# Fitting an antibody to a bacterial YCII-related protein

The antibody Fv covered a mostly helical surface of a bacterial YCII-related domain-containing protein. One helical stretch was rich in glutamates, while another presented small alanines and led into a loop bearing an arginine.

Target sequence: MTRYLISFDDGAMTFPEEELPEVAEASLEVVRKARDAAVWVFGGGLERQQASVVSTDGTVTNGPYPETKAVLGGFAIIDVPSREDALEWAAKIAAACRCAQEVREIMADPTV

Starting antibody: VH: EVTLKESGPALVKPTQTLTLTCTFSGFSLSTFVVGVGWIRQPPGKALEWLANIWFKDIKFYNPSLKNRLTISKDTSKNQVVLTMTNMDPVDTATYYCARTLFGSFAVWGQGTMVTVSS VL: DIQMTQSPSSLSASVGDRVTITCLASEDIIFNLAWYQQKPGKAPKLLIYAAFDLHSGVPSRFSGSGSGTDYTLTISSLQPEDFATYYCQQGFKGSRTFGGGTKVEIK

Modelled complex:
């Protein structure tokens, strides 16, 4: 079992507001199926807000990082046997959210 | 258990307005994530989507029929109403209502046959 | 408006045959595709939603595949109860469009 981050950038979901109930229905169905399959860890959409950057000395400034090219819009973390399984779940999420999904393996952490 | 049932006239004269009611049980349109749609099928022909209605009164119509269709709901009665104006003999069909699932229609009523003739 | 082209319009097959039905969408529908079975005088029955998810109670001989604009329904071993008309349906961008249907007949 390996954890994967499945994510999309802010602005990737370009559907009109009137389609939101449909997207919500589809997204909740994917989450329910993932929970039923015991692969769901956590996930959600991110609020549109000014990011904050906290420096190593504790100083807080407005974000994102100066060289940021894409801002995270939403994500899911799943725990599955293989990368192929993660890609299949990402396809379901892409259909529900109506936007492409990026898939990244999360480093193993023996302390958790 | 989810059920839906269509009701309305079996016979309509050309130019009249058709009103169909979908009465359902086992779910509520006060639920954020559920919708009801209407689909028709002329005898021996393909299925044709008409309209969907969602929580908070969000509505979608088949663009080719948009000027003739109105969909509404009465959440307290668990009903959805479809109105179609200026009926014509080519509108003769079985009319279905159905509950949505992920862009599809998971549970269908039995359908009601509507004939448009003089 | 998203158009759906379903093929073939009809086919003849024997029990045990592998049957394949295809649908082409006029634009990318991002897996927002459903398949239905309909028998004469009955309401359609959902087989597959989200391109490849089997609806509850649907036999595993039914499967969906595809991506982008091209989607396929496969019946791995046709049974006597599978002789029916099949429809695809796109559910992308708030609209719904059905394919023209495929009548599967006994050979």
């Amino acid at each position: 079992m390996t954890r994967y981050l499945i994510s999309f950038d802010d602005g990737a979901m370009t559907f009109p507001e009137e389609e939101l109930p449909e997207v919500a229905e589809a997204s909740l169905e994917v989450v329910r199926k993932a929970r039923d399959a015991a692969v769901w860890v956590f996930g959600g959409g991110l609020e549109r807000q000014q990011a904050s950057v906290v420096s190593t000395d504790g100083t807080v400034t407005n974000g994102p990082y100066p060289e940021t090219k894409a801002v995270l819009g939403g994500f899911a973390i799943i725990d599955v046997p293989s990368r192929e399984d993660a890609l299949e779940w990402a396809a379901k999420i892409a259909a529900a959210c109506r936007c492409a999904q990026e898939v990244r393996e999360i480093m193993a952490d023996p302390t958790v | 258990e989810v059920t839906l049932k269509e009701s309305g006239p079996a016979l309509v004269k050309p130019t009249q307005t058709l009103t169909l009611t979908c009465t359902f049980s086992g779910f509520s349109l006060s639920t954020f994530v559920v919708g009801v749609g209407w689909i028709r099928q002329p005898p021996g022909k393909a299925l044709e989507w008409l309209a969907n209605i969602w929580f908070k009164d969000i509505k979608f119509y088949n663009p080719s029929l948009k000027n003739r269709l109105t969909i509404s709901k009465d959440t307290s009665k668990n009903q959805v109403v479809l109105t179609m104006t200026n009926m014509d003999p080519v509108d003769t069909a079985t009319y279905y209502c159905a509950r949505t699932l992920f862009g599809s229609f998971a549970v269908w009523g039995q359908g009601t046959m509507v004939t448009v003739s003089s | 408006d998203i158009q759906m082209t379903q093929s073939p319009s009809s086919l003849s097959a024997s029990v045990g045959d592998r049957v394949t039905i295809t649908c082409l969408a006029s634009e990318d529908i991002i897996f927002n595709l459903a398949w239905y079975q309909q028998k004469p005088g009955k309401a359609p029955k959902l087989l597959i939603y989200a391109a490849f998810d089997l609806h509850s109670g649907v036999p595993s001989r039914f499967s969906g595949s595809g991506s982008g604009t091209d989607y396929t329904l496969t019946i791995s071993s046709l049974q006597p109860e599978d002789f029916a008309t099949y429809y695809c349906q796109q559910g992308f961008k708030g609209s719904r469009t059905f394919g023209g249907g495929t009548k599967v007949e006994i050979k």

All structures and outcomes here were computed rather than measured, so effects on binding are at best informed guesses. The prefixes H: and L: mark the antibody's heavy and light chains, each numbered sequentially, and unprefixed residues belong to the target. Each step made one or two swaps in the incumbent, the best design so far.

## 1. H:Leu101

With tyrosine in place of H:Leu101, predicted binding was greatly diminished. In CDR-H3, the leucine had rested against Glu29. The variant could not be placed reliably, so its contacts offered no explanation.

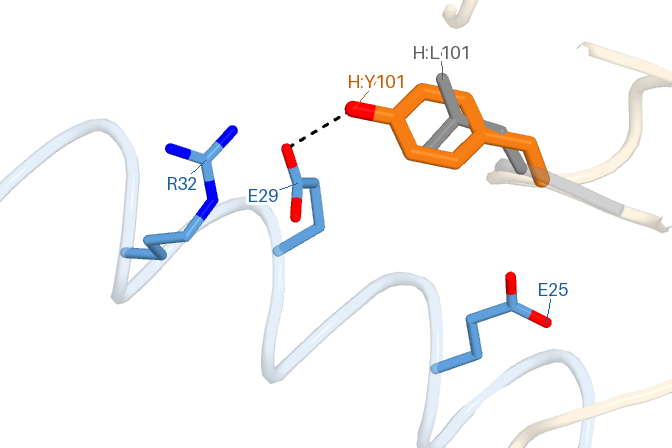
Tyrosine (orange) in place of H:Leu101 (gray), with target residues Glu25, Glu29 and Arg32 (blue). Throughout, dashed lines are the polar contacts of just the one model drawn; the description keeps to bonds found in a majority of the models.

## 2. H:Ile58 and H:Leu101

With valine in place of H:Ile58 and tyrosine in place of H:Leu101, modelled binding moved sharply downward. The CDR-H2 isoleucine had touched Glu18 and Pro21. No dependable pose emerged, and since tyrosine alone had done similar damage, little was learned about valine.

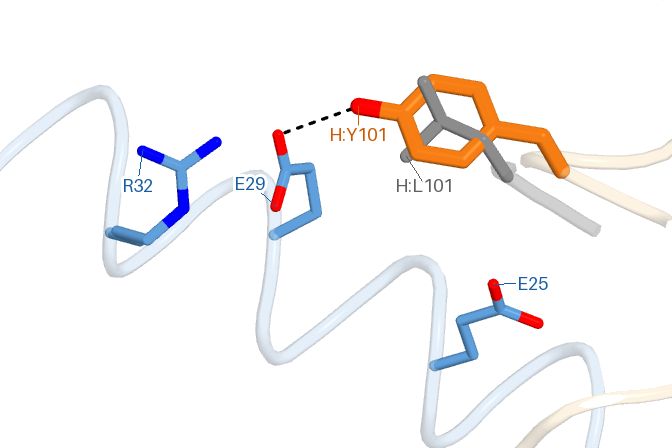
Tyrosine in place of H:Leu101, with Glu25, Glu29 and Arg32.

## 3. H:Trp54 and L:Lys93

Tyrosine in place of H:Trp54, with asparagine in place of L:Lys93, was a predicted wash. In CDR-H2, tyrosine kept tryptophan's packing against Pro21 and Glu22, lost Glu25, and hydrogen-bonded to Glu22. Both residues at L:93 only grazed the target. Backbone hydrogen bonds to Glu25 and Arg98 disappeared elsewhere, perhaps cancelling any gain, and the incumbent stayed.

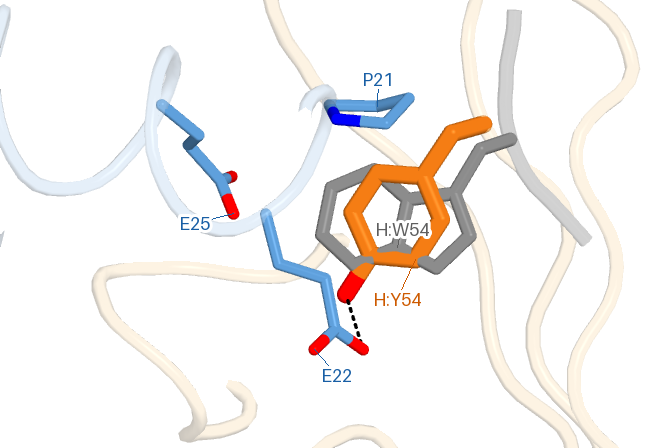
Tyrosine in place of H:Trp54, with Pro21, Glu22 and Glu25.

## 4. H:Trp54

With lysine in place of H:Trp54, computed affinity came out far behind, and the pose was uncertain. Lysine complements glutamates in charge, but tyrosine's tolerance suggested that the surface around Pro21 and Glu22 preferred a broad ring.

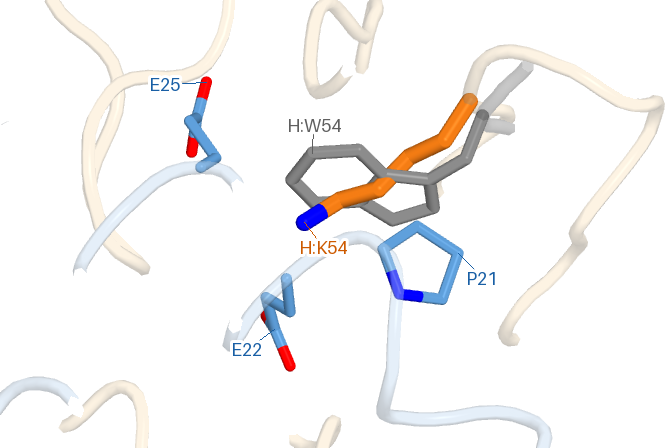
Lysine in place of H:Trp54, overlaid on the earlier pose with Pro21, Glu22 and Glu25.

## 5. L:Phe52 and L:Phe92

Isoleucine in place of L:Phe52 and tryptophan in place of L:Phe92 greatly diminished predicted binding. The first phenylalanine had brushed Ala91, and the second had lain against Arg98. Without a trustworthy new pose, neither swap could be singled out.

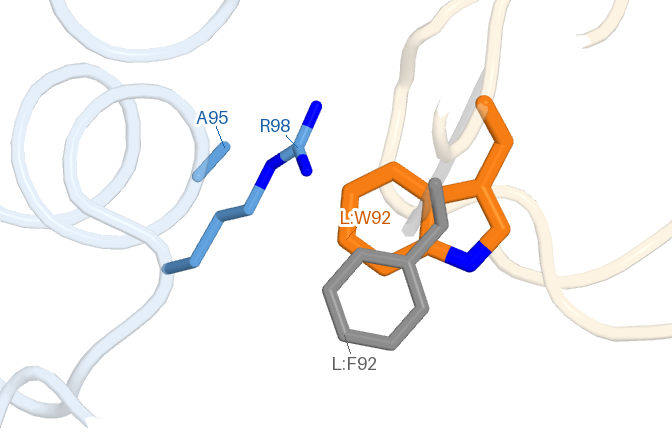
Tryptophan in place of L:Phe92, with Ala95 and Arg98.

## 6. L:Arg96

With lysine in place of L:Arg96, modelled binding moved neither up nor down. This CDR-L3 position kept its positive charge and its salt bridge to Glu22. Lysine also sat near the like-charged Arg98, and L:Gly94 lost its backbone hydrogen bond to Glu22. The starting design remained the incumbent.

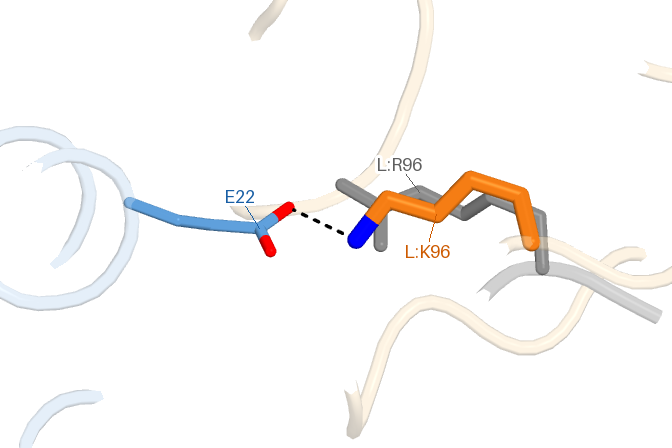
Lysine in place of L:Arg96, with Glu22.

## 7. H:Ile58 and L:Arg96

Valine in place of H:Ile58, with lysine in place of L:Arg96, was a predicted improvement, and both were carried forward. The smaller valine still reached Glu18 and Pro21, and lysine bridged to Glu22. Lysine alone had been neutral, implicating valine or the combination. The contacts did not explain the gain: L:Phe31 actually left Ala91, and L:Gly91 lost its hydrogen bond to Arg98.

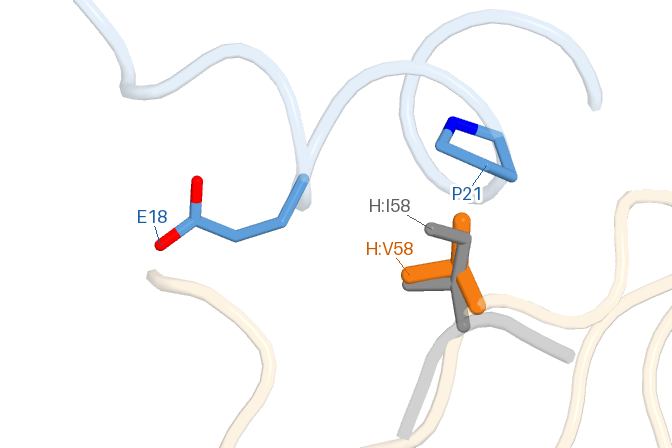
Valine in place of H:Ile58, with Glu18 and Pro21.

## 8. H:Phe60

With serine in place of H:Phe60, computed affinity came out ahead, giving a new incumbent. The CDR-H2 ring had leaned on Glu18 and Glu19, whereas serine made no lasting contact. Meanwhile, L:Ile30 settled against Ala94 and Arg98, and L:Phe31 regained Ala91. Removing a greasy ring from an acidic patch may have let the antibody seat better.

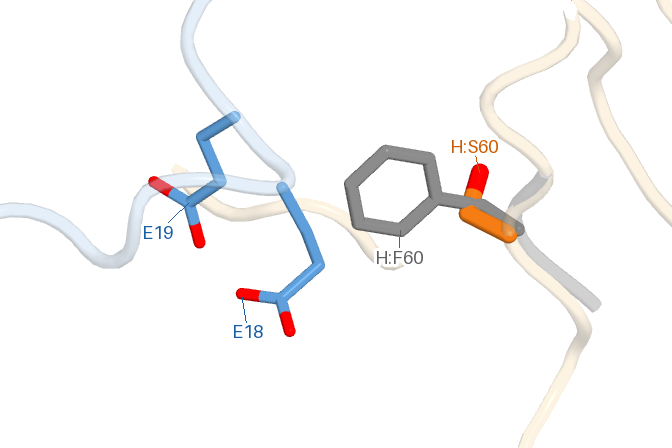
Serine in place of H:Phe60, with Glu18 and Glu19.

## 9. H:Leu101 and L:Lys96

Arginine in place of H:Leu101 and phenylalanine in place of L:Lys96 left predicted binding much diminished, with no reliable pose. The swaps removed both the leucine against Glu29 and the charge paired with Glu22, and either could have mattered.

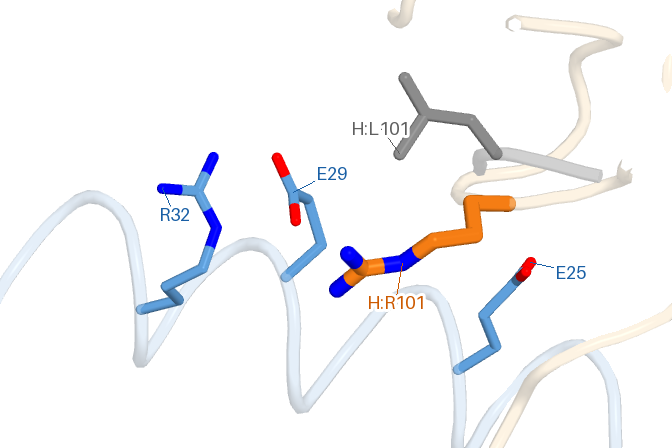
Arginine in place of H:Leu101, overlaid on the earlier pose with Glu25, Glu29 and Arg32.

## 10. H:Val34 and L:Phe92

With tyrosine in place of H:Val34 and leucine in place of L:Phe92, modelled binding moved downward. Position H:34 still only skimmed Glu25, and leucine kept the packing and backbone hydrogen bond with Arg98. Nearby rearrangement may have contributed: H:Phe32 met Ala24 and Leu28, while H:Val33 lost Ala24 and H:Trp54 lost Glu25.

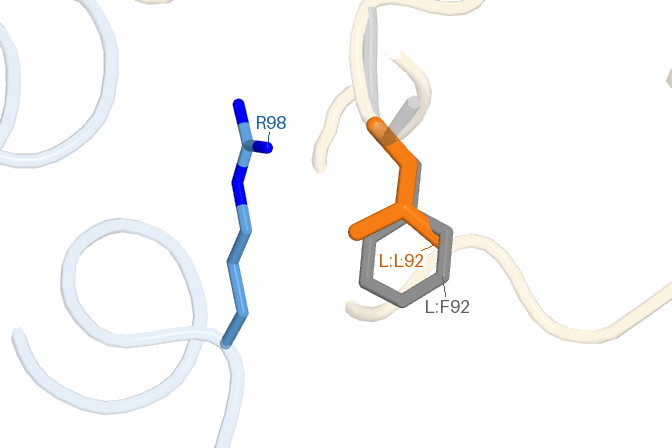
Leucine in place of L:Phe92, with Arg98.

## 11. L:Asn32 and L:Gly91

Glycine in place of L:Asn32, with lysine in place of L:Gly91, was a large predicted impairment. Glycine could not supply asparagine's side-chain hydrogen bond to the Ala95 backbone, and lysine added bulk and positive charge near Arg98. With the pose unresolved, both explanations remained guesses.

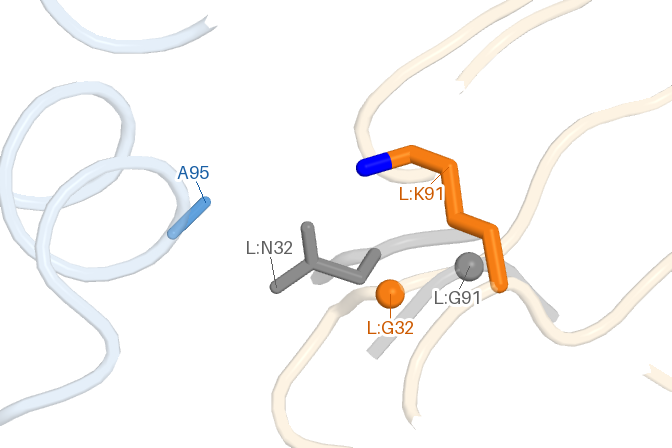
Glycine in place of L:Asn32 and lysine in place of L:Gly91, overlaid on the earlier pose with Ala95.

## 12. L:Ile30 and L:Gly94

With tryptophan in place of L:Ile30 and valine in place of L:Gly94, computed affinity came out far behind. Isoleucine had contacted Ala94 and Arg98, and the glycine backbone had hydrogen-bonded to Glu19. Added bulk was a plausible cause, though no credible pose confirmed it.

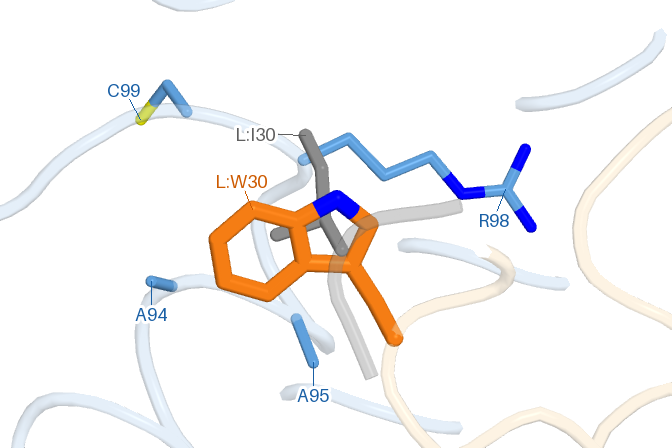
Tryptophan in place of L:Ile30, with Ala94, Ala95, Arg98 and Cys99.

## 13. H:Gly103 and L:Gly91

Asparagine in place of H:Gly103 and tyrosine in place of L:Gly91 greatly diminished predicted binding. Both glycines had lightly touched Glu22, and the variant had no convincing placement. Side chains here may have crowded the interface or strained the loops.

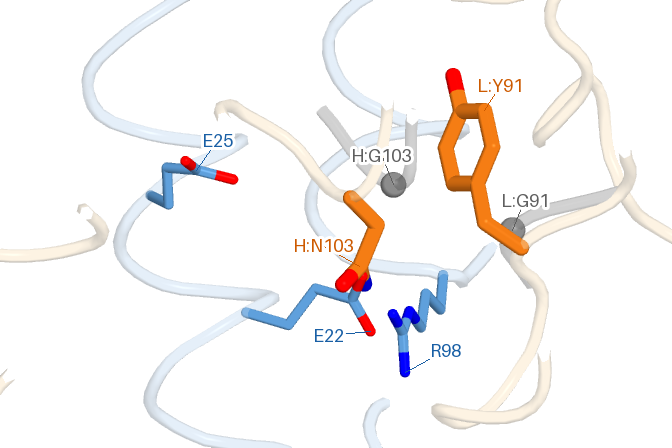
Asparagine in place of H:Gly103 and tyrosine in place of L:Gly91, overlaid on the earlier pose with Glu22, Glu25 and Arg98.

## 14. H:Phe32 and H:Thr100

With glutamate in place of H:Phe32 and lysine in place of H:Thr100, modelled binding moved upward, and both swaps joined the incumbent. Neither residue at H:32 held the target steadily. Threonine's hydrogen bond to Glu25 gave way to a lysine salt bridge with Glu22, and L:Lys96 gained one with Glu19. Better charge pairing was a plausible reason, although neither swap was tried alone.

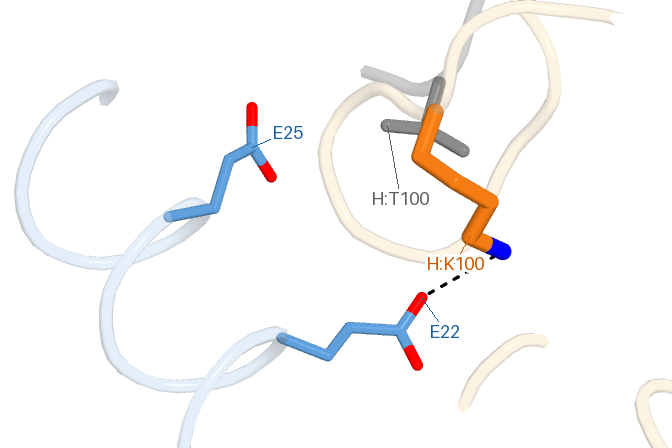
Lysine in place of H:Thr100, with Glu22 and Glu25.

## 15. H:Val58 and H:Gly103

Leucine in place of both H:Val58 and H:Gly103 was a large predicted impairment. H:Leu58 kept Pro21 but lost Glu18, and H:Leu103 traded a backbone hydrogen bond to Glu22 for packing against Ala95. Despite other new contacts, H:Val33 left Ala24 and Glu25, and H:Phe102 lost its hydrogen bond to Glu25, suggesting a disturbed fit along the acidic helix.

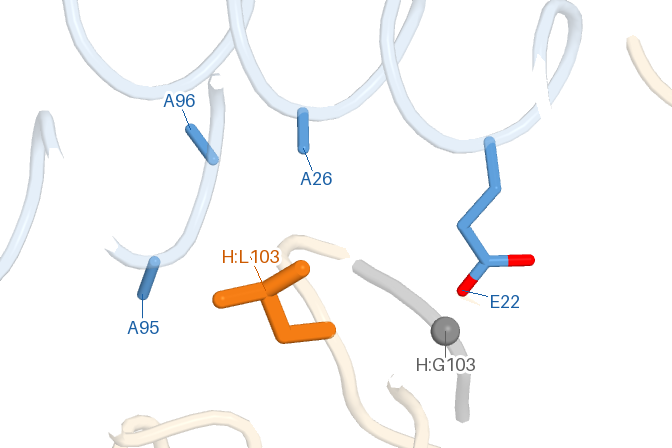
Leucine in place of H:Gly103, with Glu22, Ala26, Ala95 and Ala96.

## 16. H:Val33 and L:Gly91

With phenylalanine in place of H:Val33 and tyrosine in place of L:Gly91, computed affinity came out behind. H:Phe33 still covered Ala24, Glu25 and Leu28, and L:Tyr91 kept the backbone hydrogen bond to Arg98. New contacts formed at Glu18 and Glu22, but H:Leu101 lost Glu29 and H:Phe102 lost Val30 and Ala95. The added rings may have displaced CDR-H3.

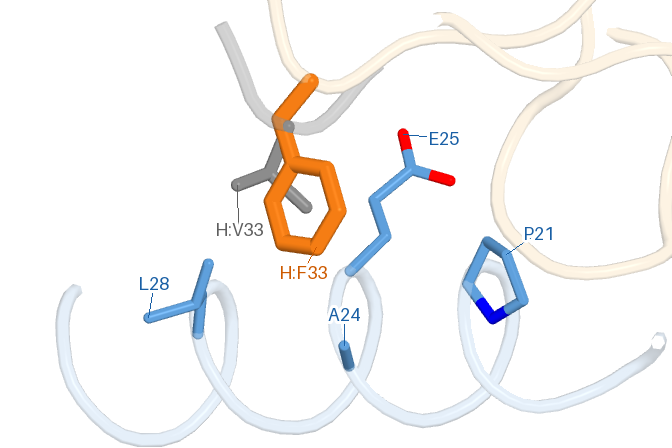
Phenylalanine in place of H:Val33, with Pro21, Ala24, Glu25 and Leu28.

## 17. H:Leu101 and L:Lys93

Glycine in place of H:Leu101 and valine in place of L:Lys93 diminished predicted binding. Glycine gave up Glu29 and merely grazed Glu25, while L:93 remained peripheral. Lost leucine packing seemed the likelier cause, but was not isolated.

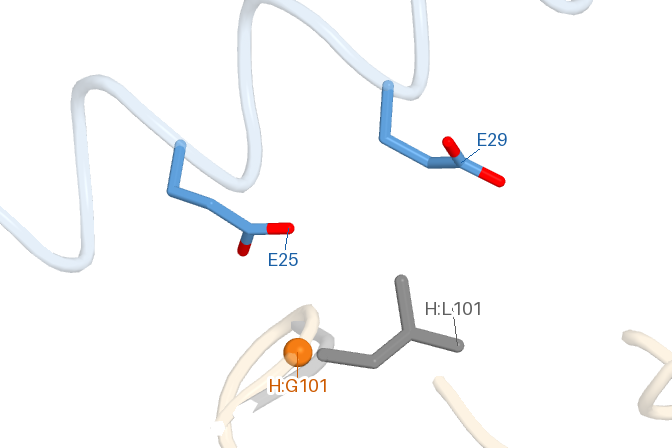
Glycine in place of H:Leu101, with Glu25 and Glu29.

## What the target asked of a binder

The best design came from step 14 and carried H:Glu32, H:Val58, H:Ser60, H:Lys100 and L:Lys96. Its predicted binding was far better than the starting antibody's, with moderate confidence in the interface.

Final antibody: VH: EVTLKESGPALVKPTQTLTLTCTFSGFSLSTEVVGVGWIRQPPGKALEWLANIWFKDVKSYNPSLKNRLTISKDTSKNQVVLTMTNMDPVDTATYYCARKLFGSFAVWGQGTMVTVSS VL: DIQMTQSPSSLSASVGDRVTITCLASEDIIFNLAWYQQKPGKAPKLLIYAAFDLHSGVPSRFSGSGSGTDYTLTISSLQPEDFATYYCQQGFKGSKTFGGGTKVEIK

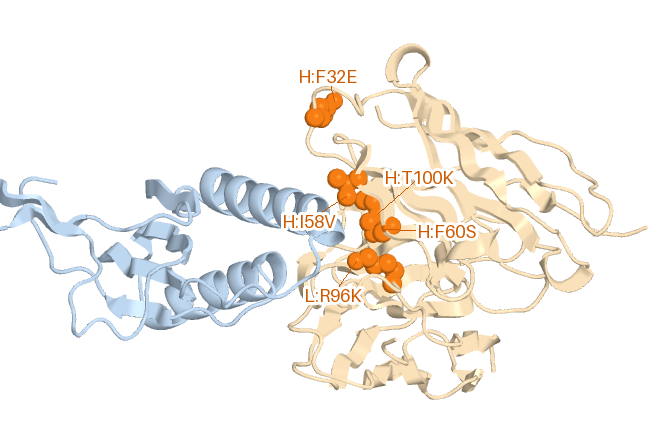
The final complex, with the target pale blue, the antibody pale orange and changed side chains as orange spheres.

The predictions favored positive side chains at H:100 and L:96 facing the patch of Glu19 and Glu22, alongside an aromatic ring at H:54, a compact valine at H:58 and a small serine at H:60. Hydrophobic packing came from H:Val33, H:Leu101 and H:Phe102, the last spanning both helical stretches, and from L:Ile30, L:Phe31 and L:Phe92 around the alanines and Arg98. Polar contacts joined L:Asn32 to Ala95, L:Tyr49 to Glu29, and L:Asp53 to Lys33 and Lys92, though several of these packing and polar positions were never varied.

The predictions argued most directly against tyrosine at H:101 and lysine at H:54, so nearby glutamates alone did not justify adding positive charge. On the weaker evidence of paired swaps, they also favored keeping leucine at H:101 and phenylalanine at L:92, and avoiding added bulk at H:Gly103, L:Gly91 and L:Gly94.